Biochemist: The target is a response regulator receiver domain-containing protein from Reichenbachiella: MTVLYVDDESIPRIIFEKIFDPKYSIMMADSGQEALKKLTQIKDDFIVIISDMRMPGMDGVDFIQEARAKYNNIECFILTSMDGEPKIQQAVEDSLISKVFHKPLNAAEVEAAIEAAVSRVA

The starting minibinder is: MSRRNIRRIERIIRREAGRGSKPVEIGEEVVEYMLRQGFYGTDYSYVYNALFKVLKNKKRAREAMEALIKIMEAQ

Structure prediction before any mutation:
Amino acid sequence: MTVLYVDDESIPRIIFEKIFDPKYSIMMADSGQEALKKLTQIKDDFIVIISDMRMPGMDGVDFIQEARAKYNNIECFILTSMDGEPKIQQAVEDSLISKVFHKPLNAAEVEAAIEAAVSRVA
Amino acid sequence: MSRRNIRRIERIIRREAGRGSKPVEIGEEVVEYMLRQGFYGTDYSYVYNALFKVLKNKKRAREAMEALIKIMEAQ
Repeated sequence: MTVLYVDDESIPRIIFEKIFDPKYSIMMADSGQEALKKLTQIKDDFIVIISDMRMPGMDGVDFIQEARAKYNNIECFILTSMDGEPKIQQAVEDSLISKVFHKPLNAAEVEAAIEAAVSRVA
Repeated sequence: MSRRNIRRIERIIRREAGRGSKPVEIGEEVVEYMLRQGFYGTDYSYVYNALFKVLKNKKRAREAMEALIKIMEAQ
């Protein structure tokens, strides 16, 4: 299982790596477009995607929508600093994303969500 | 990280900013508290959020956090 973390800002990517790299195989992307390219490189039969919502060009929901059109072995989450965002709410209702994480990132909450996703496919 | 420790970190940041400390120096002061309390990588997201909340400037928060991580990783 690979965790693909997508965030256009370097500090959030560094923090995510420091928290989760000891436990998980992690791949990073700095945009939705780079994330789609990196998905072609992942050989694992299950992928957890955690994407920031706000990114230039392609936002997190747009990225996940494209990823789900191409891959059915993915579990998807959005990380946001905002409440009540209609596009995210719609993505949850459409089963595009399993859960929304709010900043600041809570390591235990994210780990629990990853482990729950892994349990569902086992 | 407890709410008490988050508030203490915010106070350190606010004190140093009020003194005119540079972002690197703010990061150094926060890391001194973290080392005394035994905090490490799993708390980084809370520390970064505190830096941004108090400094209200993404560049300054980033510079302080980079300095902090550099010191923590050298331990």

Structural biologist: Every structure and binding outcome here comes from computation, not experiment.

Biochemist: What does Y46L/K58M do to the binder?

Structural biologist: Predicted affinity decreases. Binder Y46 rests against target P104 and hydrogen-bonds to N106, while binder K58 forms a salt bridge with target E9. Neither replacement can make those polar bonds, which may be the cost, but the variant cannot be placed reliably.

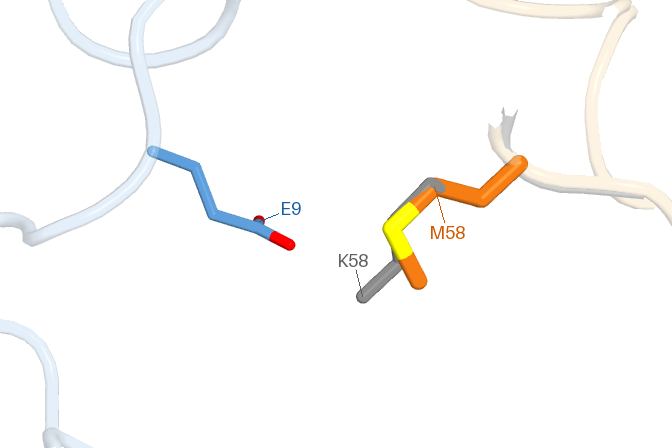
K58M near target E9, overlaid on the earlier pose, with the old side chain gray, the new one orange and target residues blue. Only one of the repeated predictions is pictured each time, with dashes for its possible hydrogen bonds; the text counts only contacts that most of the models share.

Biochemist: And Y44L/Y48R/R62H/E66A?

Structural biologist: Computed binding goes down. The original residues together cover target I11, I15 and K18. The new arrangement is uncertain; a charged arginine may suit the isoleucines poorly, but no single mutation can be blamed.

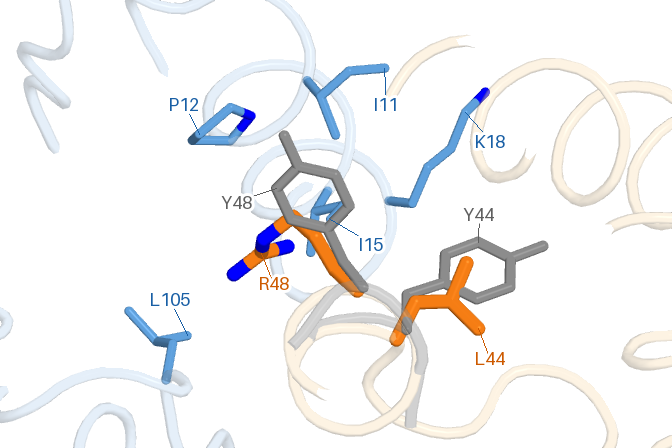
Y44L/Y48R overlaid on the earlier pose, near target I11, I15 and K18.

Biochemist: What about T42N/S45M/Y48R/M65Q?

Structural biologist: The predicted effect is negative, and no clear binding mode emerges. Binder S45 hydrogen-bonds to the backbone of target L105, which a methionine side chain cannot do. Binder Y48 and M65, both against target I15, also become more polar. Any of these could contribute.

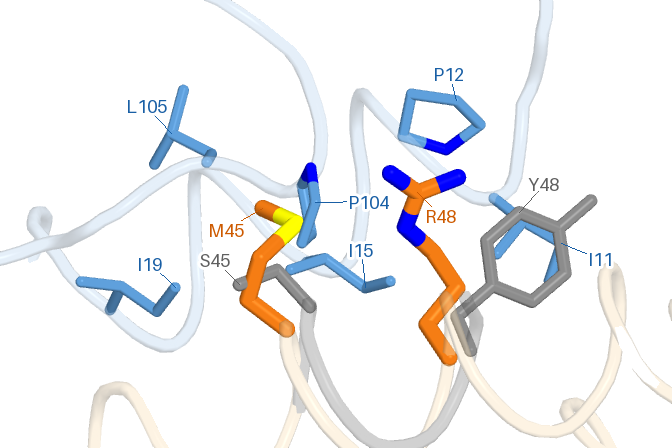
S45M/Y48R overlaid on the earlier pose, near target I11, I15, P104 and L105.

Biochemist: How does E73N fare?

Structural biologist: Predicted affinity is lower. E73, on the binder's fourth helix, makes a salt bridge with target K18. Asparagine is shorter and neutral, so that attraction is presumably lost, though its placement is unresolved.

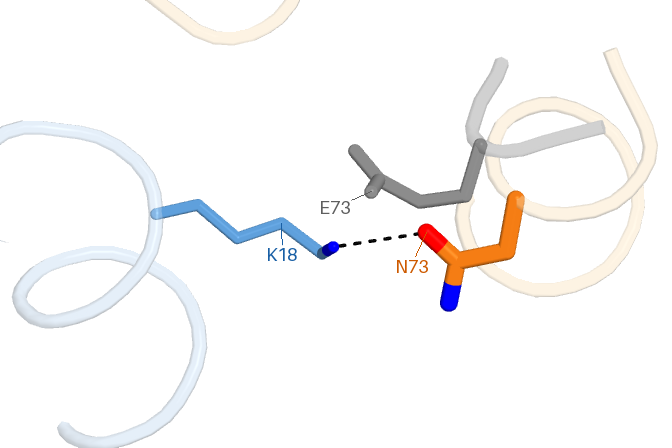
E73N beside target K18.

Biochemist: And I69Q, on the same helix?

Structural biologist: Computed binding goes down. Binder I69 only grazes target I14, and the variant has no dependable bound structure, so the contacts do not explain this.

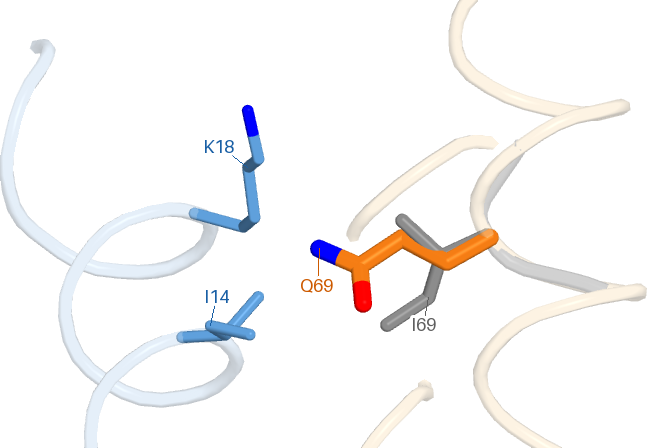
I69Q overlaid on the earlier pose, near target I14 and K18.

Biochemist: What happens with Y48F?

Structural biologist: Predicted affinity decreases. Y48, on the binder's third helix, lies against target I11 and I15. Phenylalanine lacks only the hydroxyl, so that group seems to matter, but the variant's pose is too uncertain to show why.

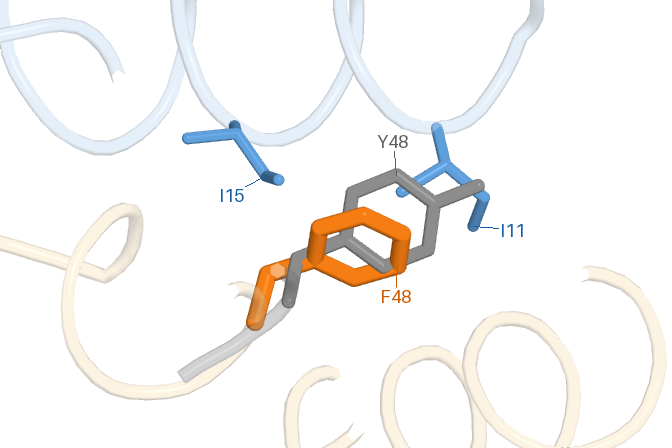
Y48F beside target I11 and I15.

Biochemist: And T42I?

Structural biologist: The predicted effect is negative. Binder T42 just brushes target I19, and isoleucine cannot be positioned with confidence, leaving the cause unclear. The starting sequence remains the working design.

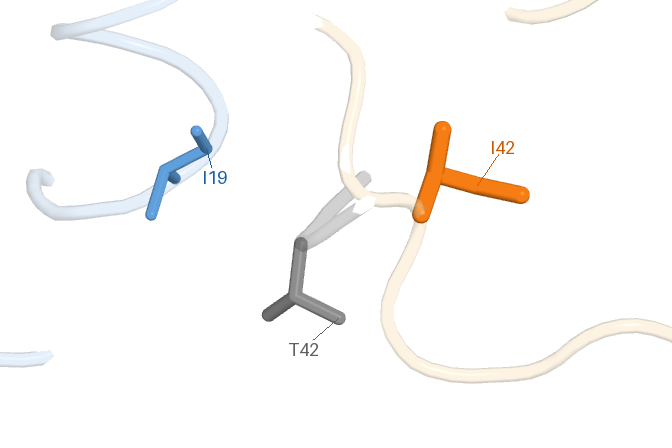
T42I beside target I19.

Biochemist: What about G41K?

Structural biologist: Predicted affinity increases greatly. Glycine, on the binder's third helix, hardly reaches target I19. Lysine lies against target K18 and I19 and hydrogen-bonds to the K18 backbone, while binder T42 gains contact with target A107. The long side chain probably covers surface that glycine leaves bare. This becomes the working design.

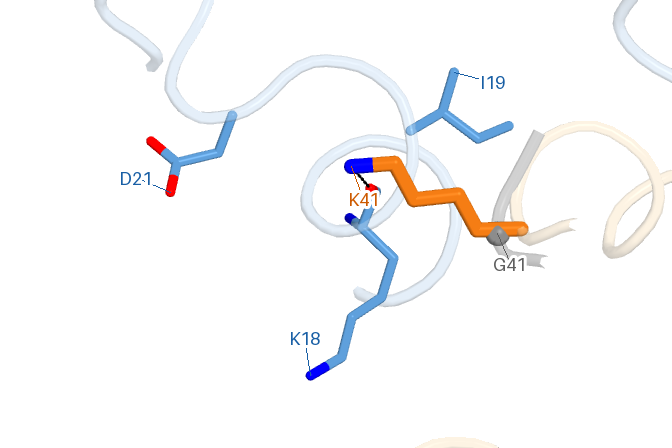
G41K beside target K18, I19 and D21.

Biochemist: How does K41I compare?

Structural biologist: Predicted affinity is about unchanged. Isoleucine still touches target K18 but loses I19 and the hydrogen bond. Elsewhere, binder S45 and Y48 gain hydrogen bonds to the target's L105 backbone and E9, respectively, while binder S45 and E73 lose packing against target P104 and K18. These shifts may cancel out. The working design keeps K41.

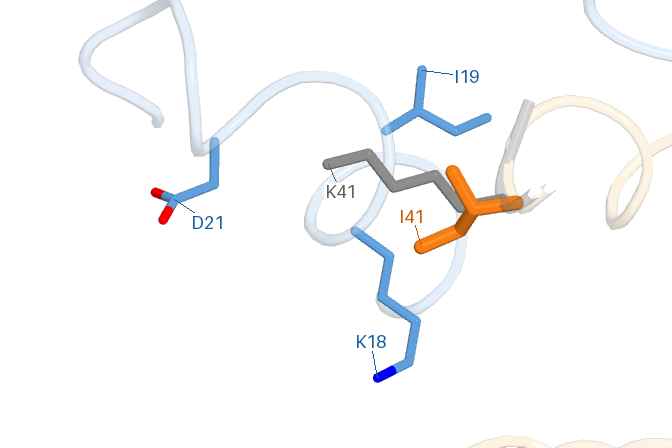
K41I beside target K18, I19 and D21.

Biochemist: And K41Y/Y48L?

Structural biologist: Computed binding goes down sharply. Tyrosine at 41 touches target K18 and I19 without the hydrogen bond. Leucine at 48 keeps target I11 and I15 but loses P12. Binder T42 and K58 also lose packing against target A107 and E9. The fit seems looser, though the two mutations cannot be separated.

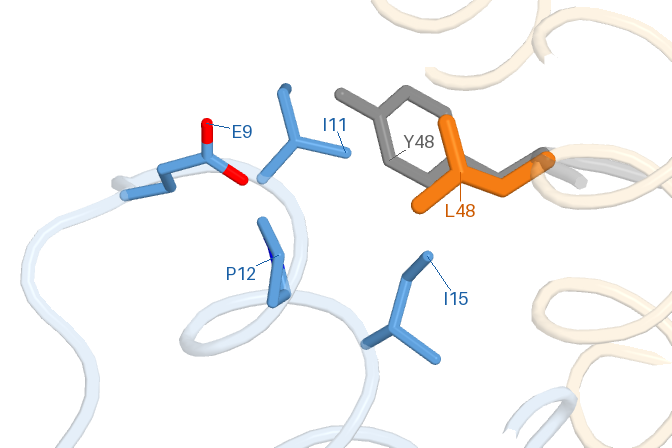
Y48L beside target E9, I11, P12 and I15.

Biochemist: What does K41A/M65I do?

Structural biologist: Predicted affinity is much lower, with no trustworthy pose. Alanine is probably too short to replace lysine's contacts, and branched isoleucine may fit target I11 and I15 less well than flexible methionine. Either could be responsible.

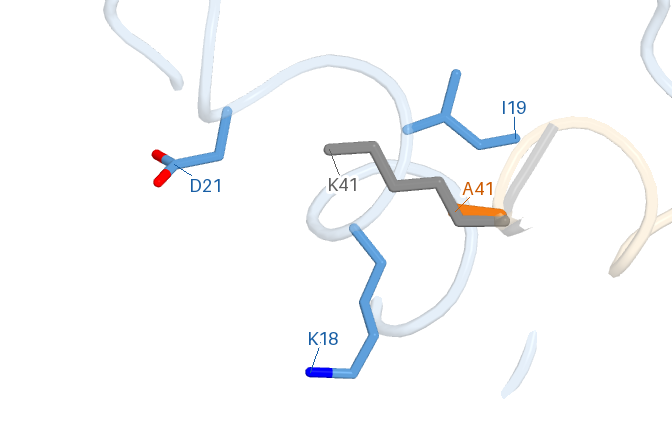
K41A beside target K18, I19 and D21.

Biochemist: And K41E/Y48L?

Structural biologist: The predicted effect is strongly negative, and the binding geometry is unsettled. Glutamate cannot donate lysine's hydrogen bond to the target K18 backbone, and leucine removes the ring covering target I11, P12 and I15. Both are plausible costs.

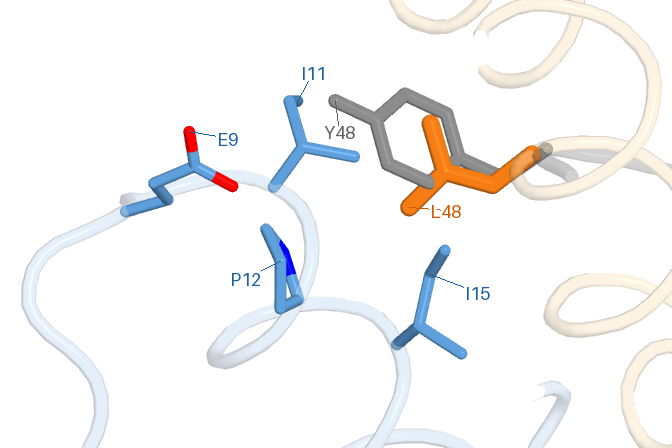
Y48L with target E9, I11, P12 and I15.

Biochemist: What about T42R?

Structural biologist: Computed binding goes up. Threonine's contact with target A107 gives way to a salt bridge from arginine to target E111. Length and positive charge, which isoleucine lacks, probably make the difference. The working design now includes R42.

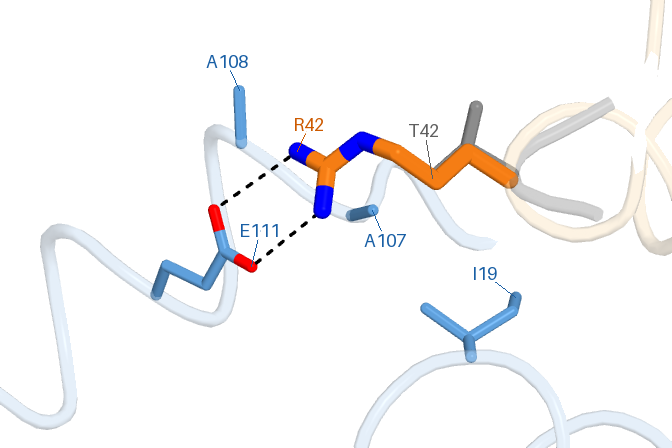
T42R beside target I19, A107, A108 and E111.

Biochemist: How does S45I fare?

Structural biologist: Predicted affinity decreases steeply. Binder S45 sits against the target loop at P104 and L105. Isoleucine is bulkier and has no hydroxyl, so it may crowd the loop, although there is no reliable pose to confirm that.

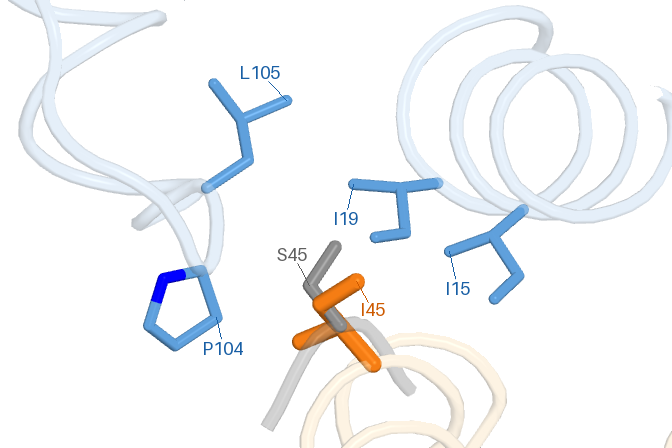
S45I beside target I15, I19, P104 and L105.

Biochemist: And F52R/R62E?

Structural biologist: Predicted affinity is higher. Binder F52 has no consistent target contact, whereas R52 forms a salt bridge with target E9, and binder K58 loses its own. Binder E62 touches target I11 as arginine does, but puts a negative charge near E9. The new bridge may outweigh that repulsion, though neither mutation appears alone. Both carry forward.

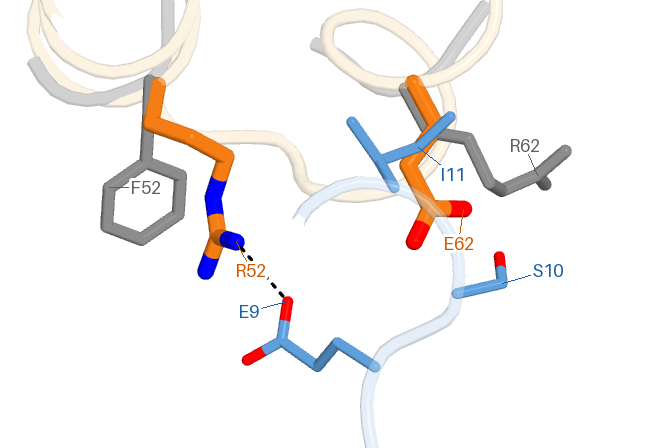
F52R/R62E beside target E9, S10 and I11.

Biochemist: What does R8A/F39L/E66L/L68V do?

Structural biologist: The predicted effect is positive, and all four join the working design. Binder positions 8, 39 and 68 make no lasting target contact before or after. Position 66 touches target I11 in both versions, and leucine plausibly suits that nonpolar partner better than glutamate, but the gain belongs to the set.

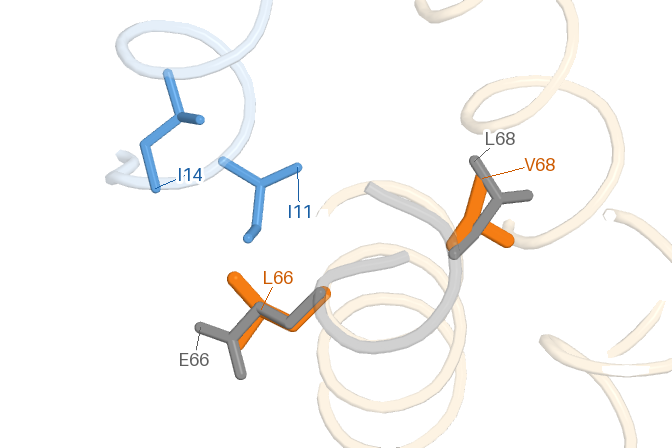
E66L/L68V with target I11 and I14.

Biochemist: Which design ranks highest overall?

Structural biologist: That variant, with predicted affinity far higher than the start and a confidently modelled interface. It carries R8A/F39L/G41K/T42R/F52R/R62E/E66L/L68V: MSRRNIRAIERIIRREAGRGSKPVEIGEEVVEYMLRQGLYKRDYSYVYNALRKVLKNKKRAEEAMLAVIKIMEAQ

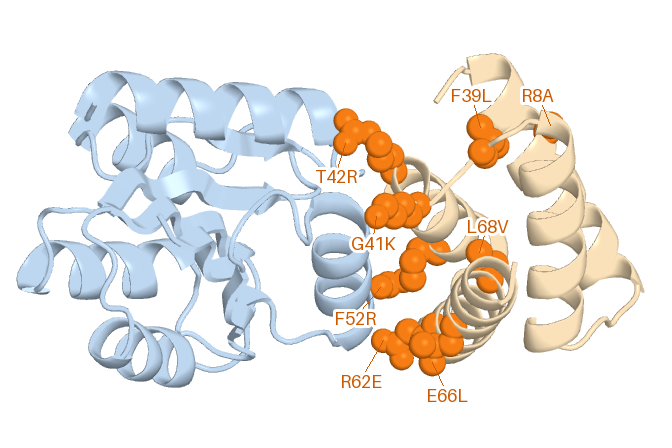
The final complex, with the target pale blue, the binder pale orange and side chains that differ from the start as orange spheres.

Biochemist: So what does this target want from a binder?

Structural biologist: The predictions favor aromatic and nonpolar cover over target I11, P12 and I15, supplied by binder Y44, Y48, M65 and L66. Against the target's P104 to N106 loop, they favor a small serine at binder position 45, accompanied by Y46 and N49. Position 41 does best with a side chain that reaches target K18, with lysine and isoleucine about equal. Around this core, opposite charges pair up: binder R42 with target E111, binder R52 with target E9, and binder E73 with target K18.

The predictions argue against glycine at 41, isoleucine at 42 or 45, phenylalanine at 48, glutamine at 69 and asparagine at 73. Every variant that replaces Y48 has lower predicted affinity, even the one that removes only its hydroxyl.